# A nanobody against a Lokiarchaeota methyltransferase

The target was the methylated-DNA--protein-cysteine methyltransferase of Candidatus Lokiarchaeota archaeon.

Target sequence: MFEQNKKNQLALDSLKFFKDQNKVLNYIEKNRIICFEINALSIDKPIIKLIEVIKKYLIGEKINLYEEIAYLNLKLEIKSKFNSEFSQKVILWILNNLKYGQVMSYCEIGKKINSKAYRAIGNILKNNPFPLIIPCHRVIRNNGEIGGFMGKNDKSWEQNIKKKLLTLEGLEL

Starting nanobody, numbered sequentially: EVQLVESGGGVVQPGGSLRLSCVASRITVSRVNMAWYRQTPGNQRDWLATILIAGDTLYADSVKGRFTVSRDNAKNTVYLQMNSLRPEDTALYYCRDLYNDYWGQGTLVTVSS

Computed backbone of the complex, before any changes:
């Protein structure tokens, strides 16, 4: 009898930004996360390579993080994280069309997918579990204002991250 | 063809200063993100600083406060001002176009007591 060799494909559950290290430690403890230091365990080479690619993006390299996920044979569980047909349509359109250094308004995205549900688009992006990889930071308000990031609006540290990501991608704000 | 040409390296005493230049041709330094790296023998190239299209700057922790990256668009040139130099800053210094992955030839900086 021959047991099927299941490929040990790692799935990314989420990517999160934190204001400081104490917020990271509190999140880890509250959610009972098993945590590894990059240097401490060896290990999963695709994880180390993903971290390296994210670091390269953060120093200003022009990188498509979604394509790098696929190249590293990491699974991004879009269907399980976005469980409506509409939310999957929005996310897949953004992944395929809203590229490095580009921005679009919520209204413009709605027009491209033949929908006037602009608030629903906003809620989908507000709850994006994969920022950077799903580039919700590239979606702005119709009036050209940056808008919110990760469900937080003006004068937040989250919006400051959005501004920094757009500046990394060559936007002049 | 694209060329990035570094200059300004040399020998300097600890605590001294140098300014490196990276003159670009066939690309426009204000339309891409530009960076400085250094390499010591037997090691990988280490990122030091980036200047973004918008003019914002990023620094590695090891050089923050001592090194300053800047750009002169009229001369199509990127600079690295290095102050408070230490012996561990001895390396071959490169500039890089982060968008098109072009590198210069490098300029040697030696910090010697």
């Amino acid at each position: 009898m021959f047991e099927q060799n299941k490929k040990n494909q790692l799935a990314l559950d989420s990517l999160k930004f934190f204001k400081d290290q104490n917020k990271v430690l509190n999140y880890i403890e509250k959610n009972r996360i098993i945590c590894f230091e990059i240097n401490a365990l060896s290990i999963d080479k695709p994880i180390i390579k993903l971290i390296e690619v994210i670091k390269k993006y953060l120093i200003g390299e022009k990188i498509n993080l979604y394509e790098e996920i696929a190249y590293l044979n990491l699974k991004l569980e879009i269907k399980s994280k976005f469980n409506s047909e509409f939310s999957q349509k929005v996310i897949l359109w953004i992944l395929n069309n809203l590229k490095y250094g580009q921005v679009m308004s919520y209204c413009e995205i709605g027009k491209k997918i033949n929908s006037k549900a602009y608030r629903a688009i906003g809620n989908i992006l507000k709850n994006n579990p994969f920022p950077l990889i799903i580039p919700c930071h590239r979606v702005i308000r119709n009036n050209g204002e940056i808008g919110g990031f990760m469900g937080k609006n003006d004068k937040s540290w989250e919006q400051n991250i959005k501004k920094k990501l757009l500046t990394l991608e060559g936007l002049e704000l | 063809e694209v060329q990035l040409v570094e200059s300004g390296g040399g020998v300097v005493q600890p605590g001294g200063s140098l300014r490196l230049s990276c003159v670009a041709s066939r690309i426009t330094v204000s339309r891409v993100n530009m960076a400085w790296y250094r390499q010591t023998p037997g090691n990988q190239r280490d990122w030091l600083a980036t200047i973004l299209i918008a003019g914002d700057t990023l620094y590695a922790d090891s050089v923050k406060g001592r090194f300053t990256v800047s750009r002169d668009n009229a001369k199509n040139t990127v600079y690295l001002q290095m102050n408070s130099l230490r012996p561990e800053d001895t390396a071959l210094y490169y500039c890089r176009d982060l968008y098109n992955d072009y590198w210069g030839q490098g300029t040697l900086v030696t910090v010697s007591s």

All structures and binding outcomes here were computed, and none came from an experiment.

## The CDR2 loop and its neighbours

The first variant, A54H, replaced a binder alanine in CDR2 that lay against the target's Glu172. With A54H, the binder was predicted to bind much less tightly than the starting design, which remained the reference. No reliable bound structure emerged, perhaps because the histidine ring needed too much room.

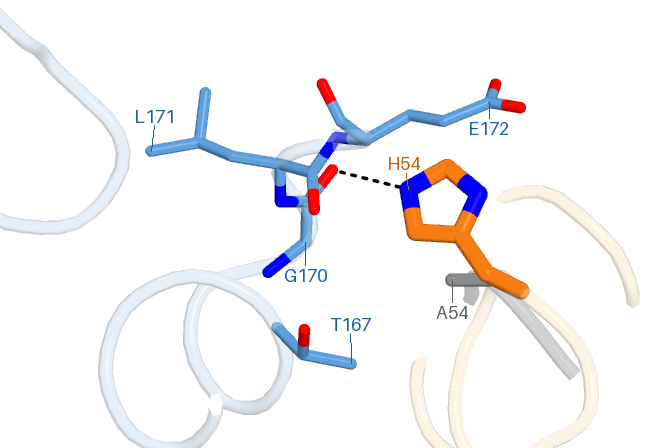
A54H near target Thr167, Gly170, Leu171 and Glu172, with the old side chain gray, the new one orange and target residues blue. Throughout, dashed lines are the polar contacts of just the one model drawn; the text goes by what most predictions agree on, which may be fewer bonds.

D56H/Y99L changed the binder's Asp56, which touched target Thr167, and Tyr99 in CDR3, which rested on target Lys62 and Tyr100. Against the reference, this variant lost heavily on predicted affinity. It could not be placed with confidence, and either replacement might have been responsible.

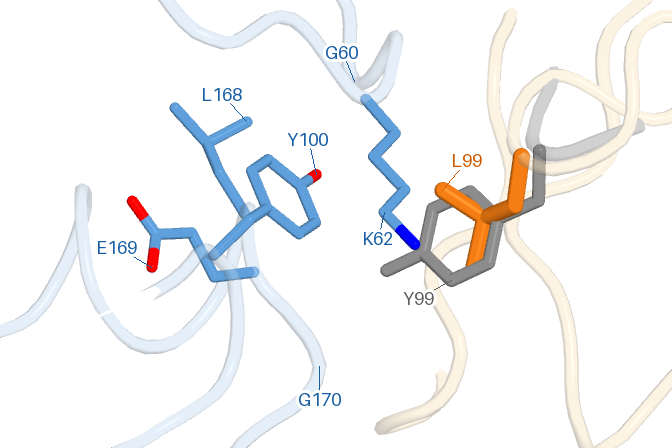
Y99L beside target Lys62, Tyr100 and Glu169.

L52F/Y99N altered the same tyrosine along with the binder's Leu52, which packed against target Thr167 and Leu168. The pair was a large loss for modelled binding and gave no dependable complex. Crowding at position 52 and loss of the ring at 99 were both plausible causes.

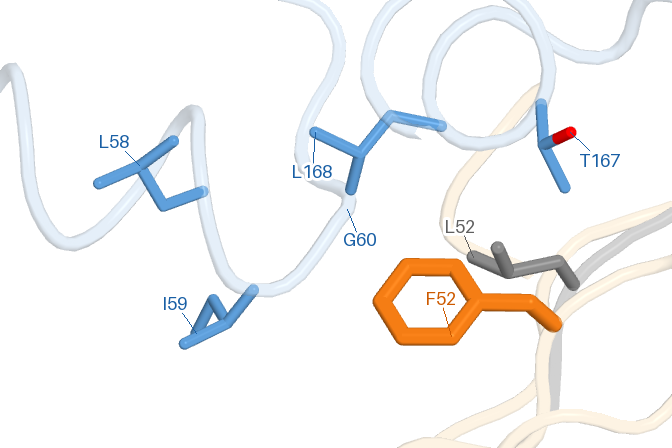
L52F near target Ile59, Thr167 and Leu168.

A54Y returned to the alanine beside target Glu172. This variant was predicted to perform far worse than the reference, although the tyrosine reached target Gly170 and Leu171 as well as Glu172. As with histidine, fitting in a ring may have cost more than any added contact repaid.

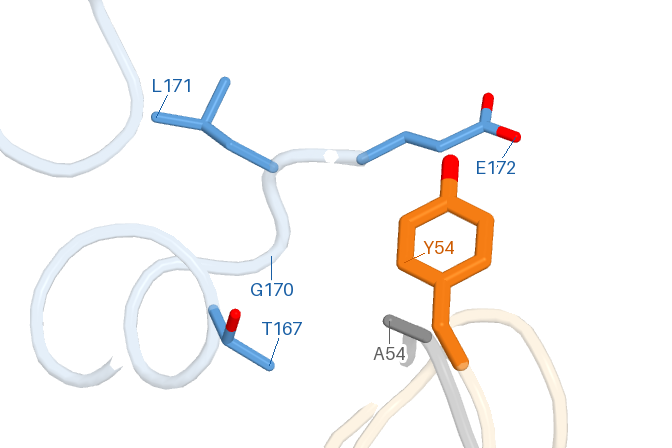
A54Y against target Gly170, Leu171 and Glu172.

A54S added a hydroxyl to that same alanine next to target Glu172. Its computed affinity was higher, and it became the reference. The serine only brushed target Thr167, Leu171 and Glu172, suggesting that a small, polar side chain suited this edge of the site.

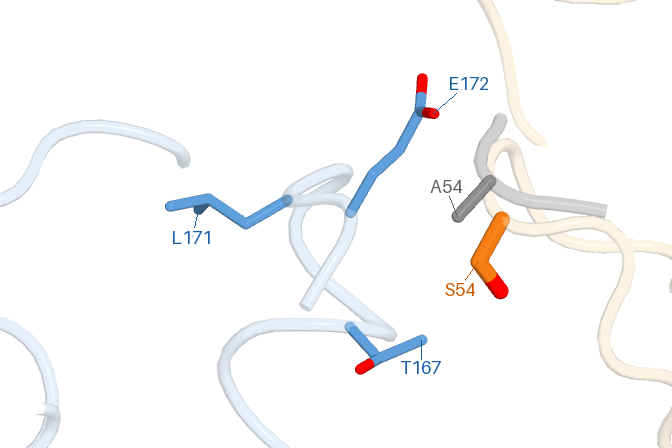
A54S near target Thr167, Leu171 and Glu172.

D56T replaced the binder's Asp56, which by now only grazed target Thr167. Predicted affinity stood below that of the reference. Threonine made the same faint contact, so the contacts did not explain the drop.

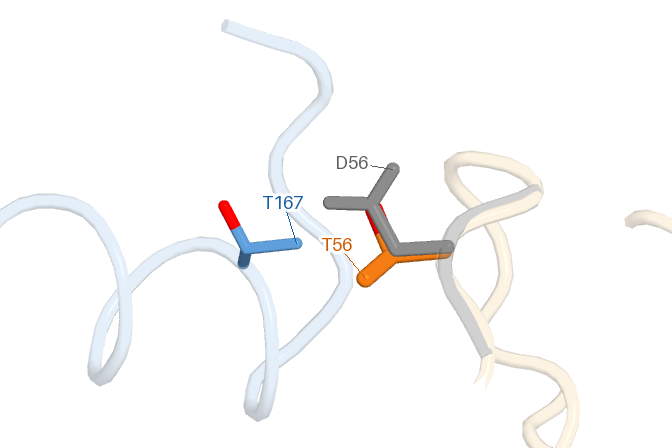
D56T beside target Thr167.

## Around the target's Ile59–Lys62 stretch and Leu168

T50I changed a binder threonine in CDR2 that hydrogen-bonded to the backbone of target Ile59. With T50I, the binder was expected to hold the target far less tightly, and no trustworthy pose was found. Isoleucine has no hydroxyl, so it probably left that backbone group without a partner.

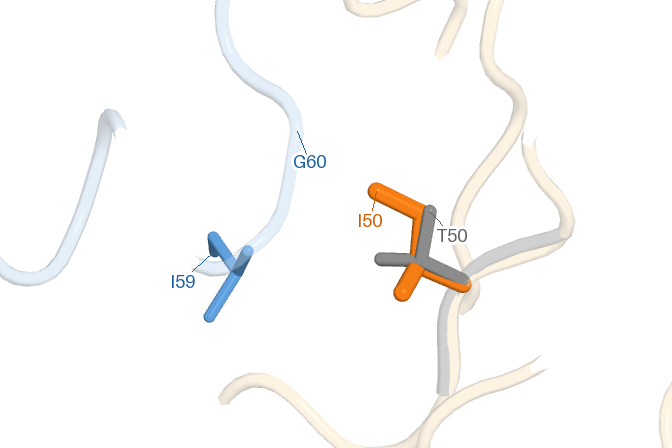
T50I near target Ile59 and Gly60, with the variant laid onto the earlier design's pose.

L58F/Y99R replaced the binder's Leu58, which lay on target Ile59, and Tyr99, which lay on target Lys62 and Tyr100. The variant lost by a wide margin on computed affinity. The binder adopted a different pose, with Phe58 on target Ile78, Lys79, Gln88 and Leu92. Its Arg99 formed a salt bridge to target Glu67 and a backbone hydrogen bond to target Lys99. These new contacts apparently did not make up for the original fit.

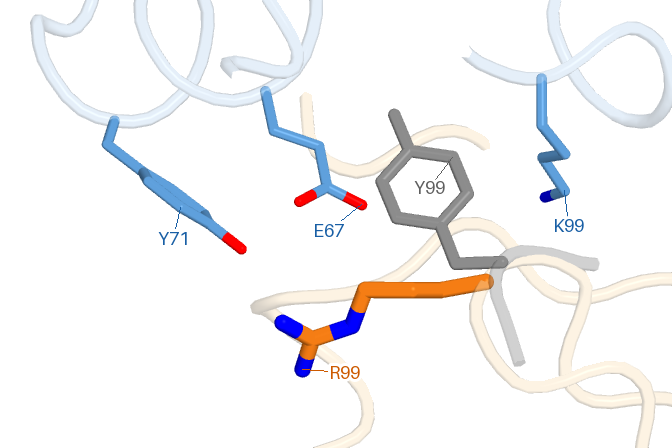
Y99R near target Glu67, Tyr71 and Lys99, with the old binder laid onto the new pose.

D56S/R96P changed the aspartate grazing target Thr167 and the binder's Arg96 in CDR3, which formed a salt bridge with target Glu61. This was a major predicted loss for binding, with no convincing complex. Proline removes the charge and constrains the backbone, a likely cause, though the serine's share could not be separated.

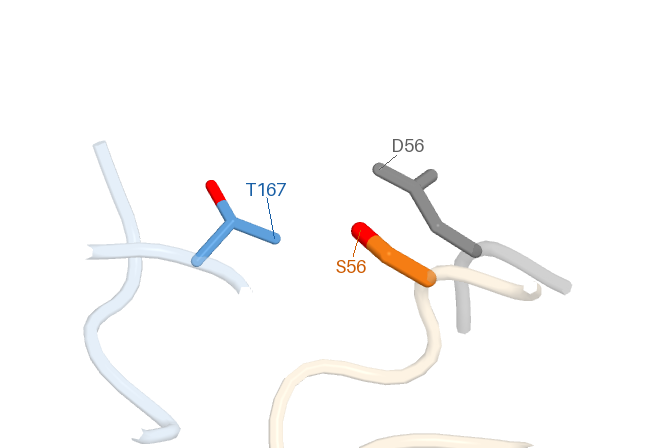
D56S beside target Thr167.

L52I substituted an isomer for the binder leucine on target Thr167 and Leu168. In the predictions it performed much worse than the reference. Isoleucine touched the same residues, so the contacts offered no explanation. Its branch near the backbone may have fitted the loop poorly.

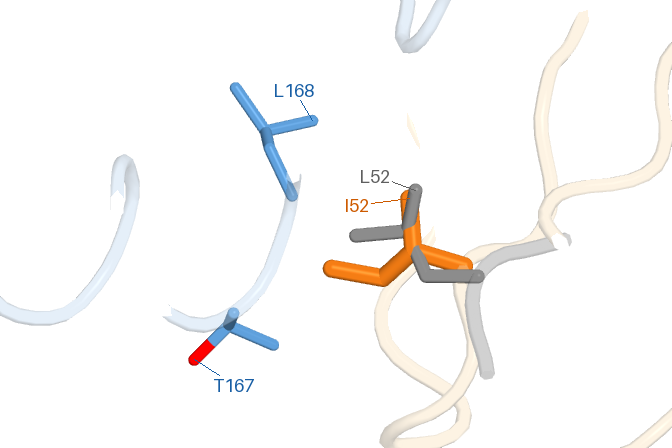
L52I against target Thr167 and Leu168.

L98K replaced a binder leucine in CDR3 that covered target Gly60 and Glu61. Its modelled affinity was far lower, and its placement was uncertain. Although a glutamate was close, a charged tip may have been costly where a nonpolar side chain had packed.

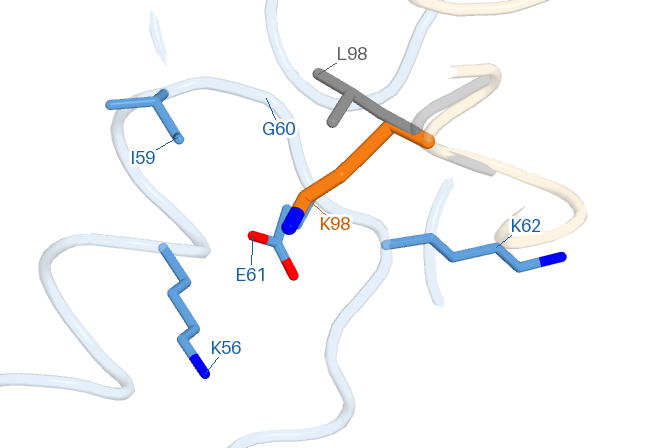
L98K near target Lys56, Gly60, Glu61 and Lys62, with the variant laid onto the earlier design's pose.

N33G removed a binder side chain in CDR1 that hydrogen-bonded to the backbone of target Gly60 and Leu168. Predicted affinity fell well below that of the reference, and no reliable pose remained. The asparagine had probably anchored the binder by bridging two segments of the target.

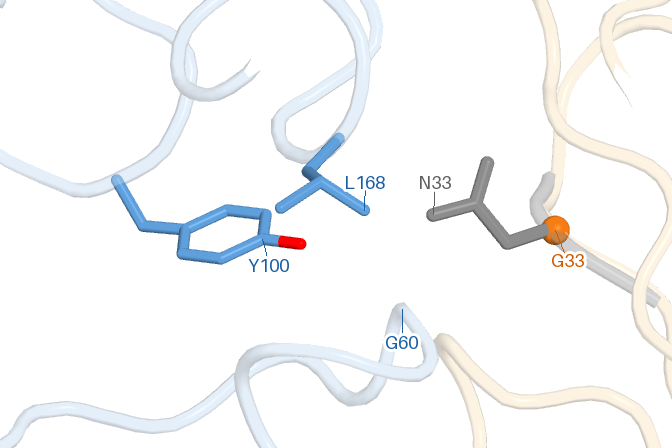
N33G near target Gly60, Tyr100 and Leu168, with the variant laid onto the earlier design's pose.

L58M lengthened the binder's Leu58, which packed against target Ile59. With L58M, the modelled binder bound less tightly, so Leu58 stayed. Methionine kept the Ile59 contact and reached target Leu168, but its flexible chain may have fitted less snugly.

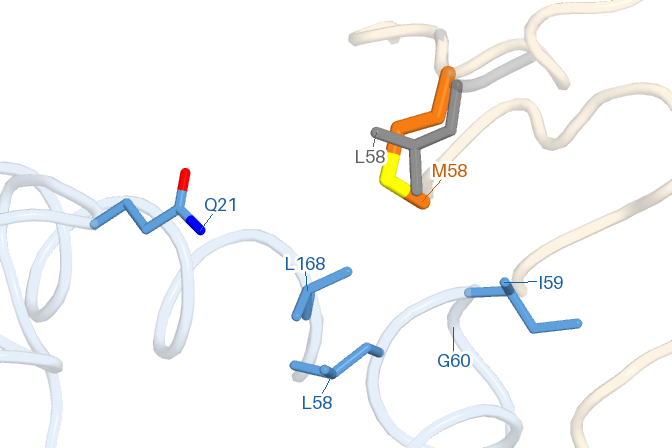
L58M near target Ile59 and Leu168.

## The CDR3 and CDR2 sides of the interface

L98M/Y99F changed the binder's Leu98, on target Gly60 and Glu61, and Tyr99, on target Lys62 and Tyr100. The variant won on predicted affinity and became the reference, keeping Ser54. Met98 retained the leucine's contacts, reached target Ile59 and formed a backbone-to-backbone hydrogen bond with target Lys62. Phe99 kept the tyrosine's partners, while the binder's Arg96 now also packed against target Glu61. CDR3 seemed to have settled more closely, but neither replacement could be credited alone.

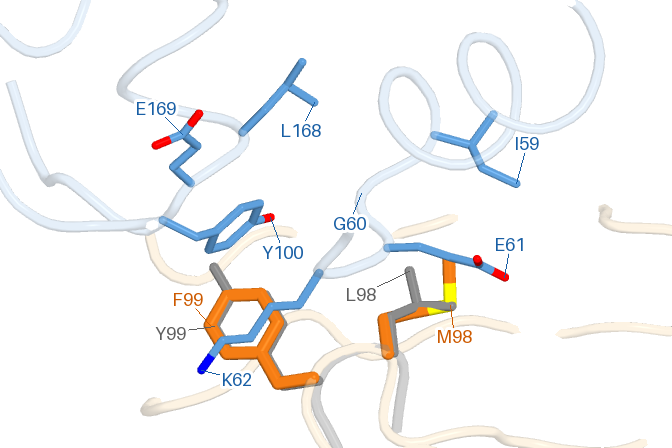
L98M/Y99F against target Ile59, Gly60, Glu61, Lys62 and Tyr100.

D56G removed the binder side chain that lightly touched target Thr167. It was a large loss for computed binding, and glycine made no lasting contact with the target. Since threonine had also fared worse, aspartate may have mattered through its charge or its support of the CDR2 loop.

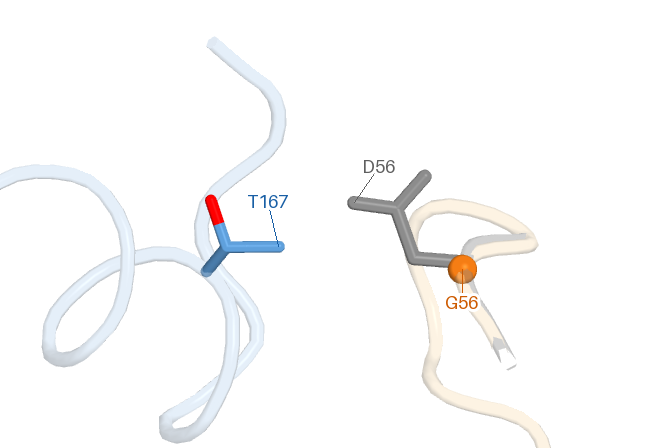
D56G near target Thr167.

L58D put a charge in place of the binder leucine on target Ile59. It was predicted to perform far worse than the reference. Aspartate held no consistent target contact, probably because a short, charged group is a poor partner for a hydrophobic side chain.

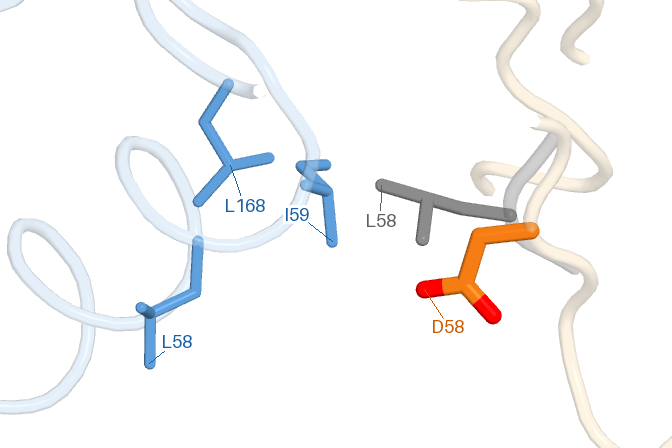
L58D near target Leu58, Ile59 and Leu168.

I53V shortened a binder isoleucine in CDR2 that rested on target Gly170 and Glu172. Its predicted affinity was higher than that of the reference, and it was kept. Valine preserved both contacts, and the binder's Phe99 now reached target Gly170 too. The smaller side chain may have allowed a closer approach.

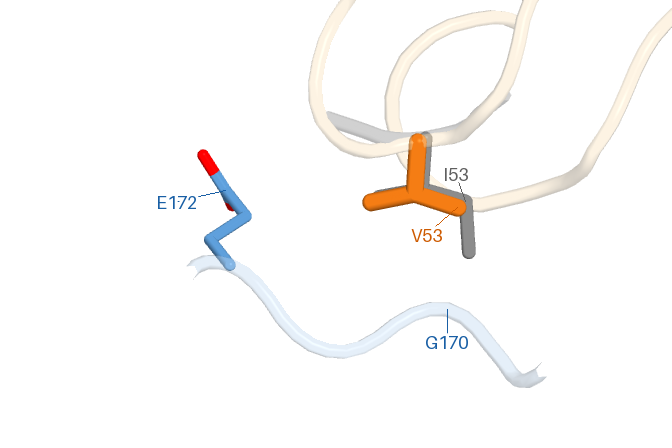
I53V against target Gly170 and Glu172.

## The whole interface

The best design carried I53V/A54S/L98M/Y99F. It was predicted to bind far better than the starting nanobody, with a confidently modelled interface.

Final sequence: EVQLVESGGGVVQPGGSLRLSCVASRITVSRVNMAWYRQTPGNQRDWLATILVSGDTLYADSVKGRFTVSRDNAKNTVYLQMNSLRPEDTALYYCRDMFNDYWGQGTLVTVSS

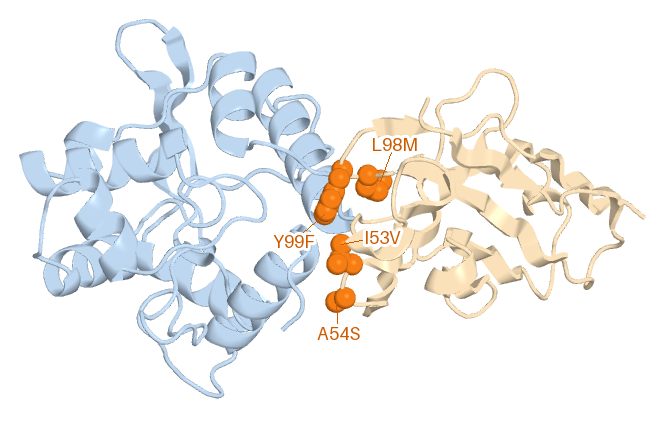
The final complex, with the target pale blue, the binder pale orange and the side chains that differ from the start as orange spheres.

The predictions favored a binder that met the target's exposed backbone with polar side chains: Asn33 for target Gly60 and Leu168, and Thr50 for target Ile59. Around these, they favored binder Leu52 on target Thr167 and Leu168, and binder Leu58 on target Ile59, where even similar hydrophobic residues did worse. The binder's framework Trp47 also packed on Ile59 but was never varied.

In CDR3, the favored arrangement paired Arg96 with target Glu61, laid Met98 along target Ile59 to Lys62, and set the Phe99 ring against target Lys62, Tyr100 and Gly170. The evidence for these three residues came from double replacements and was therefore less direct. Near target Gly170 to Glu172, compact residues were preferred in the binder, valine at 53 and serine at 54. Its Asp56 was best left in place despite making little contact.

The predictions argued against rings at binder position 54, aspartate at 58, lysine at 98 and loss of the hydrogen-bonding side chains at 33 and 50. Touching more of the target did not by itself improve predicted binding.